Biochemist: The target is a PadR family transcriptional regulator from Metallosphaera.

Target sequence: MPYKETPKMMIIRGLLQVIVVYILCRYGDMYGYQIKLHIEKLHKRKIPHGVMYTTLKRMVRNGLLTSYTKEGKTFYKVTPDGRDFLRNHLYILDNVNEIIREILGYCSVTFEKQDLGKE

Starting binder: SPIAKLFQLLYDFPVELNKLVLSSEKGTPALPKQKKLFKDFSKEFHKLNKKFKKKPTKKLAKKIFKLIYDYFAKSYKIANEQDAIELKEDKKNN

Here is the predicted structure of the unmutated complex.
């Protein structure tokens, strides 16, 4: 069976640039495969190599990262603009977290009422 | 109603995520496509949700769930198509 792409995959794509900056700020410069592995540990889902590649390329093009060659590998470094990008998107992460918490709370209460009758 | 609250939360979620999607596609042809997709989605959501609040029906609820699911699927398709274009261009000389 071909692997199905789900809404969860679409959500992580929208967050991917933010997570990349976070990983590099947290752990320092690293090459693309290392970034991929860190994200996969955090989210416990595989990231297609092509998605990682296009994401990193766009981030360099847009000035969020710079790249340099070290020992035959391309390493990525967060720029001041990349740090600003993370800072400016923290509010969005807070909002998403609150929405998720409210949905989980709603579903927990609502489903329990269905199981035990209306309260 | 409890279902109306859930629909608002399910709408608020793509509102926030759309901001991240637009940031990730900055400088690409996908950006205007994502903007138009979200605009059309938002307009239809408000239309259906307004009807649902006046007269909650299972049919309208199913339409709202489908609309939200279809938004994510279409947004993902736009992103995938742009990724494929960029990968193809890079393989020519790399």

Structural biologist: Every structure and every change in binding here is predicted, not measured.

Biochemist: The first trial gives the binder methionine in place of Leu6, arginine in place of Asp12 and glutamine in place of Leu20. What happens?

Structural biologist: All lie in helix 1. Leu6 rests on target Tyr106, Asp12 on Ile99, and Leu20 among Gly14, Leu15, His89 and Ile92. Predicted affinity falls sharply, so the starting design remains the parent, the one we build on. The variant has no reliable placement on the target. A polar glutamine in a largely nonpolar site may be costly, but the three effects cannot be separated.

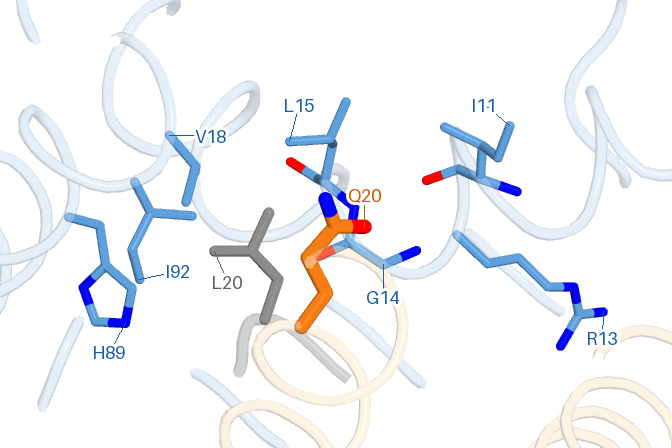
Glutamine in place of Leu20, overlaid on the parent's pose near target Gly14, Leu15, His89 and Ile92, with the old side chain gray, the new orange and target residues blue. Throughout, dashed lines are the polar contacts of just the one model drawn; the text follows the consensus of the predictions, so the two can differ.

Biochemist: What about threonine in place of Ile3, glutamine in place of Ser24 and leucine in place of Gln34?

Structural biologist: In helix 1, Ile3 grazes target Tyr106, while Ser24 meets target Gln17 and hydrogen-bonds through its backbone to Arg58. Gln34, in helix 2, has no lasting target contact. Predicted affinity rises, and all three replacements are kept. Gln24 hydrogen-bonds to the target backbone at Arg13, Leu16 and Gln17. Its longer reach is a plausible cause, since the other two positions gain no contacts, though it is not tested alone.

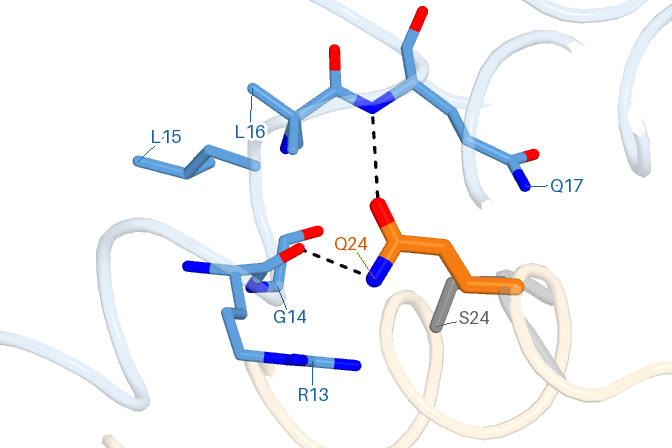
Glutamine in place of Ser24, beside the target stretch from Arg13 to Gln17.

Biochemist: And aspartate in place of Gln82?

Structural biologist: Gln82, in helix 3, only brushes target Arg58. Predicted affinity falls, so glutamine stays. Aspartate forms a salt bridge with Arg58, which leaves the loss unexplained by its contacts. Perhaps another negative charge crowds the binder's acidic residues already around that arginine.

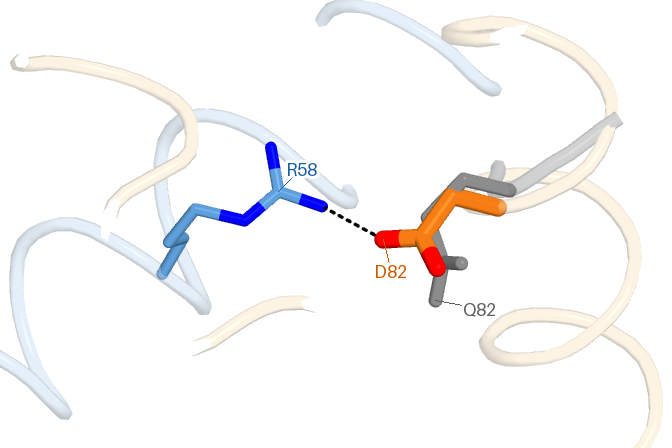
Aspartate in place of Gln82, with target Arg58.

Biochemist: How does histidine in place of Lys26 fare?

Structural biologist: This loop lysine lies just within reach of target Arg61 and Asn62. Predicted affinity is essentially unchanged, and the parent stands. Histidine merely skims Asn62, suggesting that neither side chain contributes much.

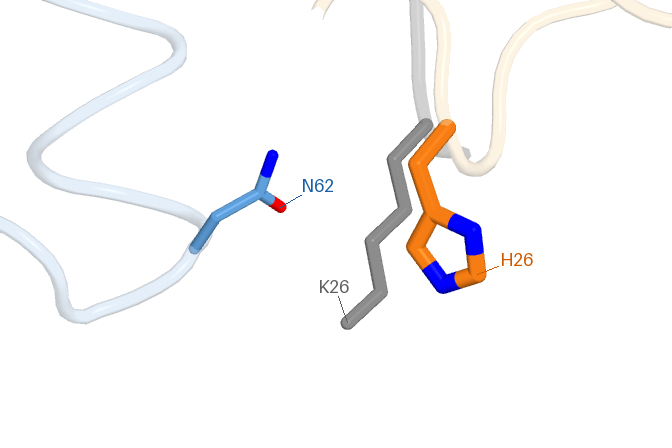
Histidine in place of Lys26, with target Asn62.

Biochemist: Next door, what does phenylalanine in place of Glu25 do?

Structural biologist: Glu25, in helix 1, forms salt bridges with target Arg13 and Arg58. The replacement raises predicted affinity and joins the parent. The ring lies against Arg58, whose flat charged group and hydrocarbon stem both suit an aromatic partner. That packing may be worth more than salt bridges that must compete with water.

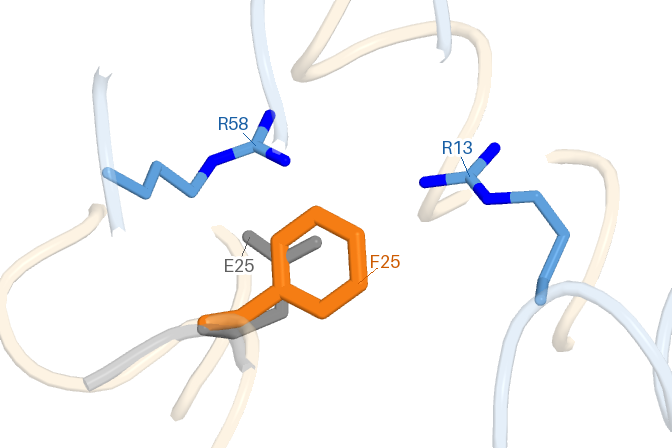
Phenylalanine in place of Glu25, with target Arg13 and Arg58.

Biochemist: What follows from valine in place of Tyr69?

Structural biologist: Tyr69, in helix 3, sits against target Tyr3 and Pro7. Predicted affinity holds steady, and the parent keeps tyrosine. Valine touches only Tyr3, to which binder Asp70 now makes a hydrogen bond. The Pro7 contact seems either minor or compensated.

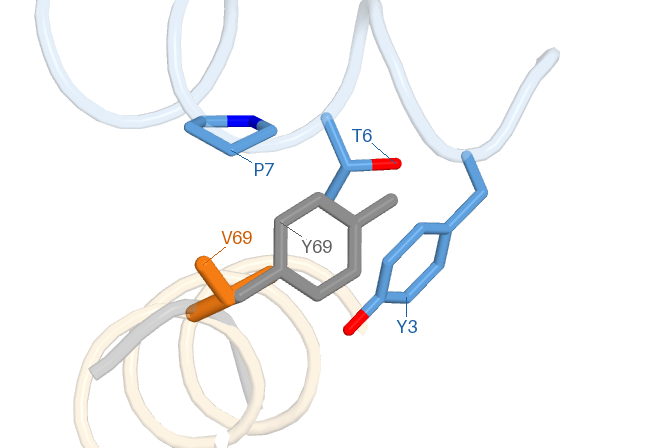
Valine in place of Tyr69, near target Tyr3, Thr6 and Pro7.

Biochemist: And glycine in place of Phe25?

Structural biologist: That ring is the one resting on target Arg58. Predicted affinity falls, so Phe25 is retained. Glycine makes no persistent contact with the target. Lost packing is the likely cost, and glycine's flexibility may also weaken the end of the helix.

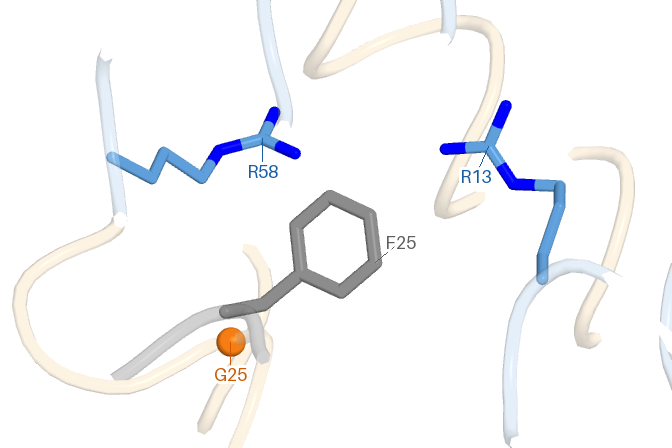
Glycine in place of Phe25, with target Arg13 and Arg58.

Biochemist: What happens with alanine in place of Val21?

Structural biologist: Val21, in helix 1, touches target Met10. There is a fall in predicted affinity, and valine stays. Alanine no longer holds that contact, and binder Tyr69 and Phe72 both lose target Pro7. Valine's bulk probably helps seat both helices against this nonpolar patch.

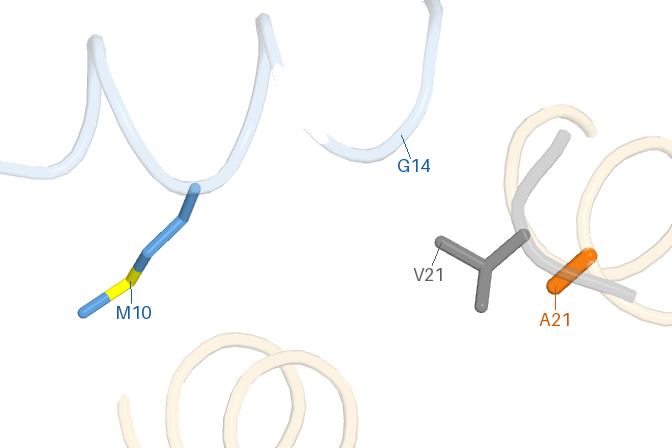
Alanine in place of Val21, with target Met10 and Gly14.

Biochemist: Suppose the binder has leucine in place of Tyr76 and isoleucine in place of Ala79?

Structural biologist: Both are in helix 3, where Tyr76 covers target Thr6, Met9, Met10 and Arg13, and Ala79 scarcely reaches Arg13. Predicted affinity rises, making this the new parent. Leu76 meets target Met1, Thr6, Met9 and Met10, while Ile79 presses on Met10 and Arg13. Binder Leu17 also gains Met10. The pair seems to enclose that methionine more snugly, though neither replacement can be credited alone.

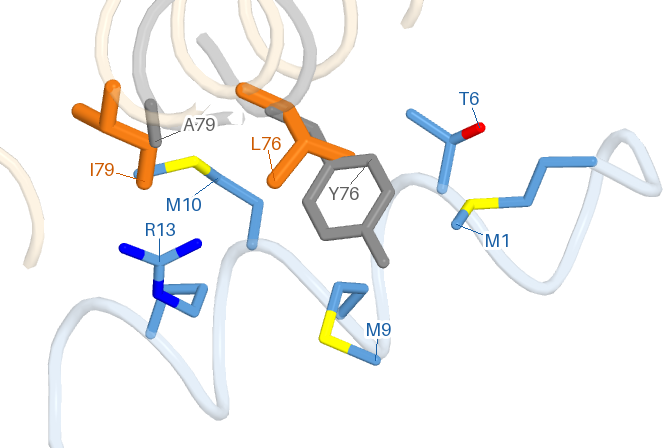
Leucine in place of Tyr76 and isoleucine in place of Ala79, with target Met1, Thr6, Met9, Met10 and Arg13.

Biochemist: What about tyrosine in place of Leu20?

Structural biologist: Leu20 nestles among target Gly14, His89 and Ile92. Predicted affinity falls steeply, and leucine is kept. Tyrosine adds contacts with target Leu15, Val18 and Leu93, and hydrogen-bonds to the backbone of His89 and Leu93. Those gains do not explain the result. Possibly the site is sized for leucine, and burying a larger ring with a polar tip strains it.

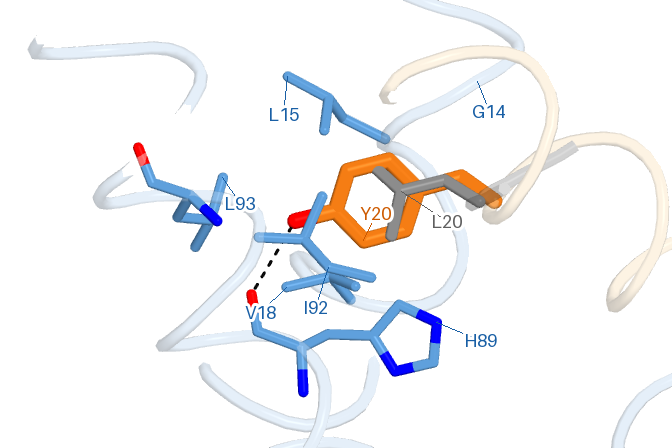
Tyrosine in place of Leu20, among target Gly14, Leu15, Val18, His89, Ile92 and Leu93.

Biochemist: And tyrosine in place of Phe72?

Structural biologist: Phe72, in helix 3, lies over target Pro7 and Met10. Here predicted affinity rises, and Tyr72 is carried forward. It touches the same residues, so the contacts offer no clear reason. The hydroxyl might suit a partly exposed position while the ring preserves the packing.

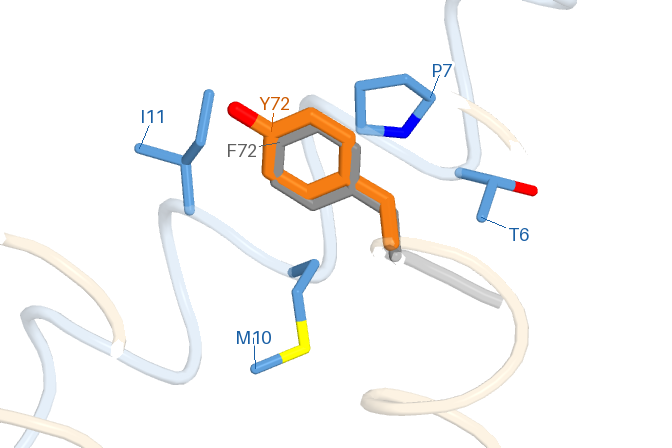
Tyrosine in place of Phe72, near target Thr6, Pro7, Met10 and Ile11.

Biochemist: How does phenylalanine in place of Asp90 turn out?

Structural biologist: Asp90, far along helix 3, hydrogen-bonds to target Tyr53 and forms a salt bridge with Lys57. Predicted affinity hardly moves, so the parent stands. The ring lies against Tyr53, Thr54 and Lys57, apparently trading polar bonds for packing of similar worth.

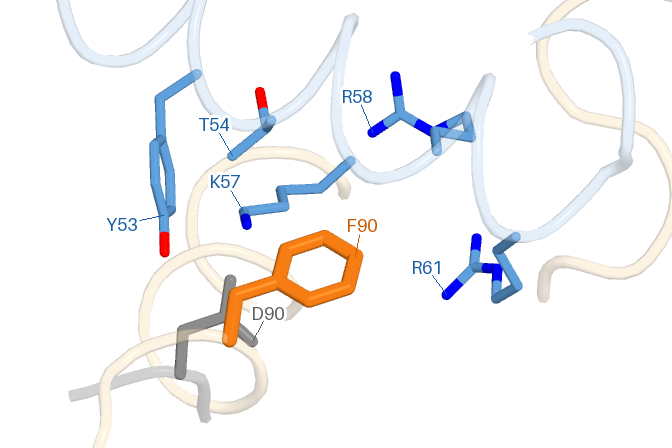
Phenylalanine in place of Asp90, near target Tyr53, Thr54 and Lys57.

Biochemist: The next trial combines lysine in place of Tyr69, glutamate in place of Leu76 and glutamate in place of Asp90. What results?

Structural biologist: In the parent, Tyr69 contacts target Tyr3, Thr6 and Pro7, Leu76 sits on Met9 and Met10, and Asp90 engages Tyr53 and Lys57. Predicted affinity falls a long way, and none is kept. Lys69 loses steady contact with the target, and Glu90 lacks the salt bridge. Glu76 hydrogen-bonds to the Met10 backbone but puts a charge beside the methionines. That mismatch is a reasonable suspect, although all three could contribute.

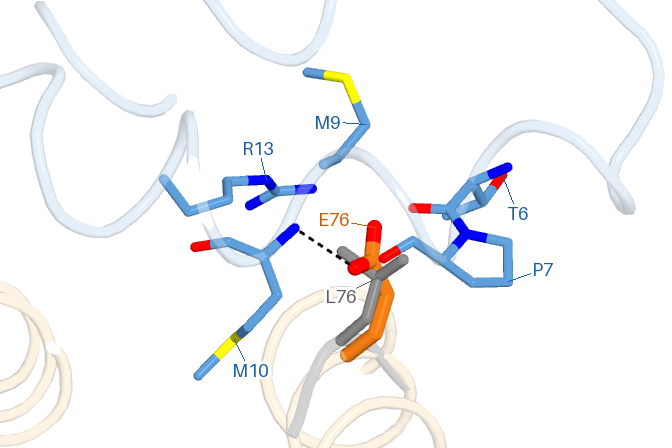
Glutamate in place of Leu76, near target Thr6, Met9, Met10 and Arg13.

Biochemist: What of tyrosine in place of Phe25, histidine in place of Ala73 and leucine in place of Asp83?

Structural biologist: Phe25 leans on target Arg58. In helix 3, Ala73 grazes target Thr6, while Asp83 pairs with Arg13 and Arg58 and hydrogen-bonds to Thr54. Predicted affinity stays about level, leaving the parent as it is. Tyr25 and His73 keep their predecessors' contacts, and Leu83 settles against target Val51 and Thr54. Nonpolar packing may offset the lost salt bridges, or the replacements may mask one another.

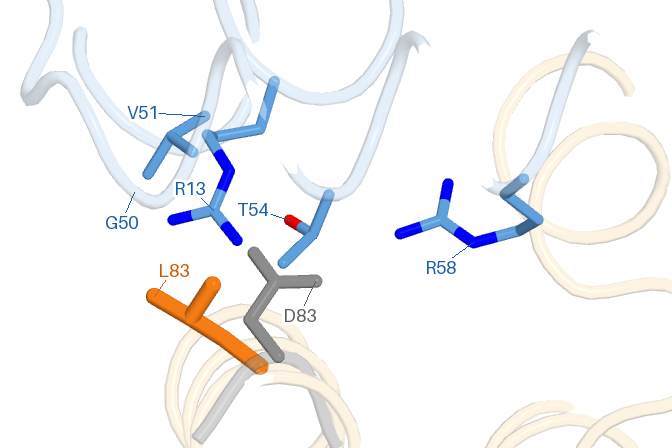
Leucine in place of Asp83, near target Arg13, Val51, Thr54 and Arg58.

Biochemist: And isoleucine in place of Leu9, together with glutamate in place of Asp90?

Structural biologist: Leu9, in helix 1, meets target Glu102 and Ile103, and Asp90 bonds to Tyr53 and Lys57. The pair lowers predicted affinity and is dropped. Both new residues keep those partners, but binder Glu16 loses target Asn95 and Val96. Isoleucine's branching near the backbone or glutamate's extra length might shift the fit; the contacts cannot say which.

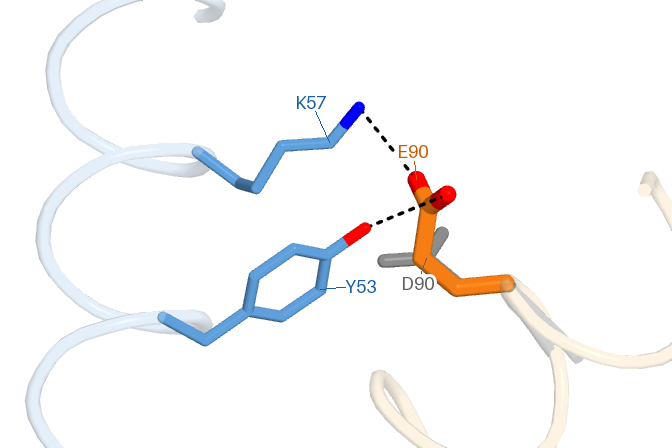
Glutamate in place of Asp90, with target Tyr53 and Lys57.

Biochemist: What does leucine in place of Tyr69 do?

Structural biologist: The tyrosine spans target Tyr3, Thr6 and Pro7, with a hydrogen bond to Thr6. Predicted affinity is much the same, and the parent is retained. Leucine reaches only Tyr3, as valine does, which suggests that the ring's extra contacts are dispensable.

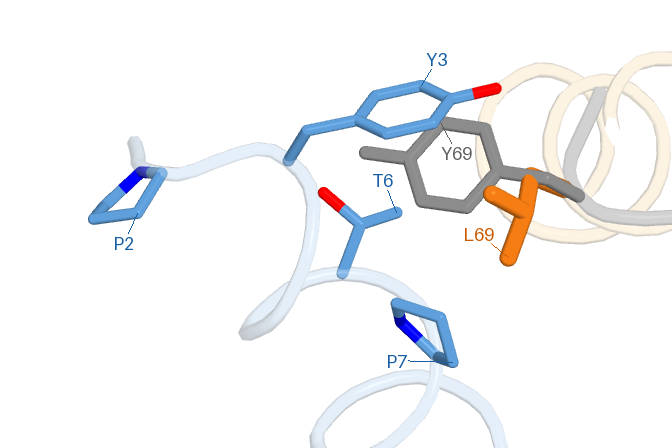
Leucine in place of Tyr69, near target Pro2, Tyr3, Thr6 and Pro7.

Biochemist: How about asparagine in place of Ile79?

Structural biologist: Ile79 rests against target Met10 and Arg13. No clear change in predicted affinity follows, so isoleucine stays. Asparagine touches both as well, so filling this space may matter more than being strictly nonpolar.

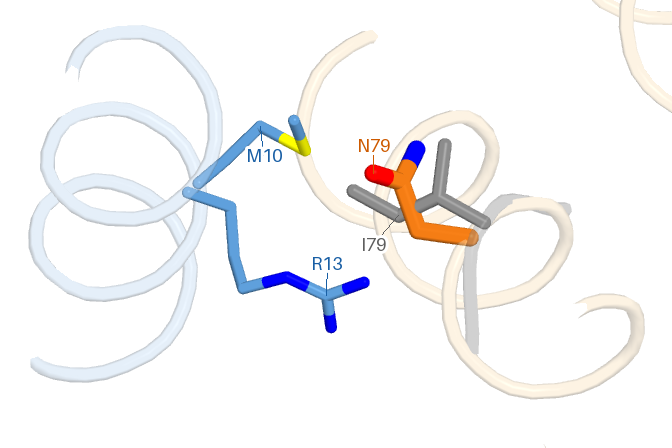
Asparagine in place of Ile79, with target Met10 and Arg13.

Biochemist: And leucine in place of Ala73?

Structural biologist: Ala73 makes only glancing contact with target Thr6. Predicted affinity is about unchanged, and alanine remains. Leucine reaches Thr6 and Pro7, but binder Tyr69 lets go of target Tyr3 and Thr6. The two side chains may be competing for the same surface.

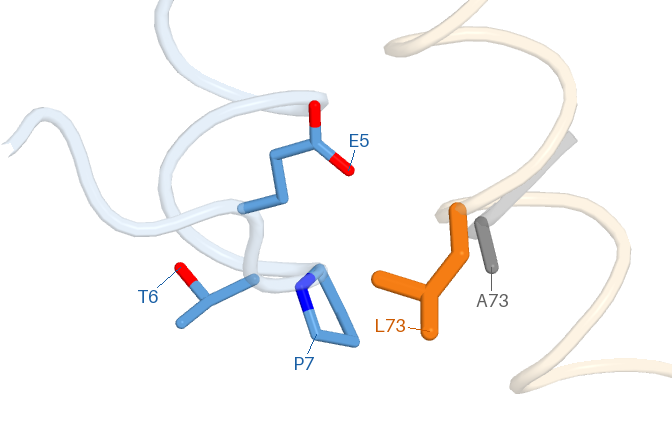
Leucine in place of Ala73, with target Glu5, Thr6 and Pro7.

Biochemist: What comes of isoleucine in place of Val21, aspartate in place of Tyr69 and alanine in place of Ser75?

Structural biologist: Val21 and helix 3's Ser75 both touch target Met10, while Tyr69 lies along Tyr3, Thr6 and Pro7. Predicted affinity falls, and the parent stands. Ile21 adds target Arg13 and Gly14, Ala75 keeps Met10, and Asp69 only skims Pro7. Since valine and leucine are tolerated at position 69, charge there may be the problem, although crowding by Ile21 is also possible.

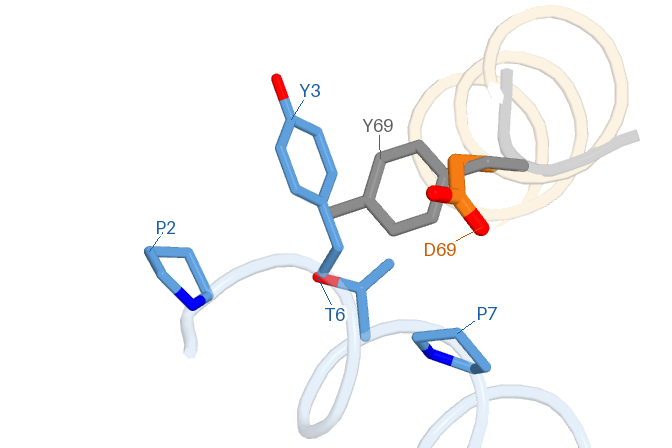
Aspartate in place of Tyr69, near target Pro2, Tyr3, Thr6 and Pro7.

Biochemist: Which design is best overall?

Structural biologist: The one carrying Thr3, Gln24, Phe25, Leu34, Tyr72, Leu76 and Ile79. Its predicted affinity is far above the starting binder's, and its interface is modelled with confidence.

Final binder: SPTAKLFQLLYDFPVELNKLVLSQFKGTPALPKLKKLFKDFSKEFHKLNKKFKKKPTKKLAKKIFKLIYDYYAKSLKIINEQDAIELKEDKKNN

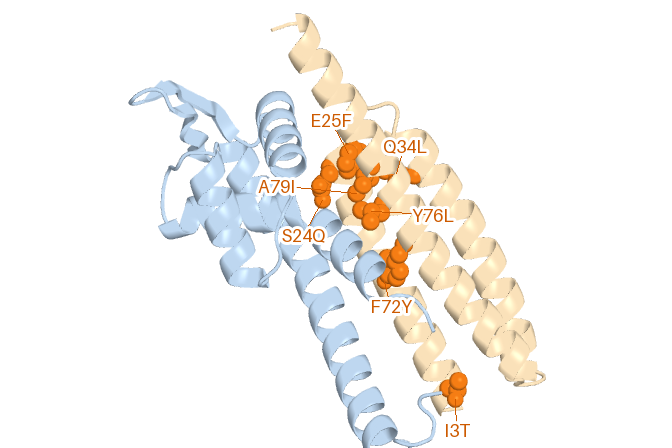
The final complex, with the target pale blue, the binder pale orange and side chains that differ from the start as orange spheres.

Biochemist: So what does this target want from a binder?

Structural biologist: The predictions favor an interface carried by helices 1 and 3. In helix 1, nonpolar Leu6, Leu9 and Phe13 follow the target from Tyr106 back to Val96, and Leu20 fits beside Gly14, His89 and Ile92. Position 25 does best with an aromatic ring on target Arg58, and glutamine at 24 probably helps by reaching the target backbone.

Target Met10 is best surrounded by binder Leu17, Val21, Tyr72 and Leu76, with a medium-sized side chain at 79. Farther along, binder Asp83, Glu86 and Asp90 meet the target's arginines and Lys57, although nonpolar packing appears able to substitute at 83 and 90. Positions 26 and 73 tolerate the replacements tried.

The predictions disfavor tyrosine at 20, alanine at 21, glycine at 25 and aspartate at 82. Less certainly, because they come from combined replacements, they also argue against glutamine at 20, charges at 69 or 76, and glutamate at 90.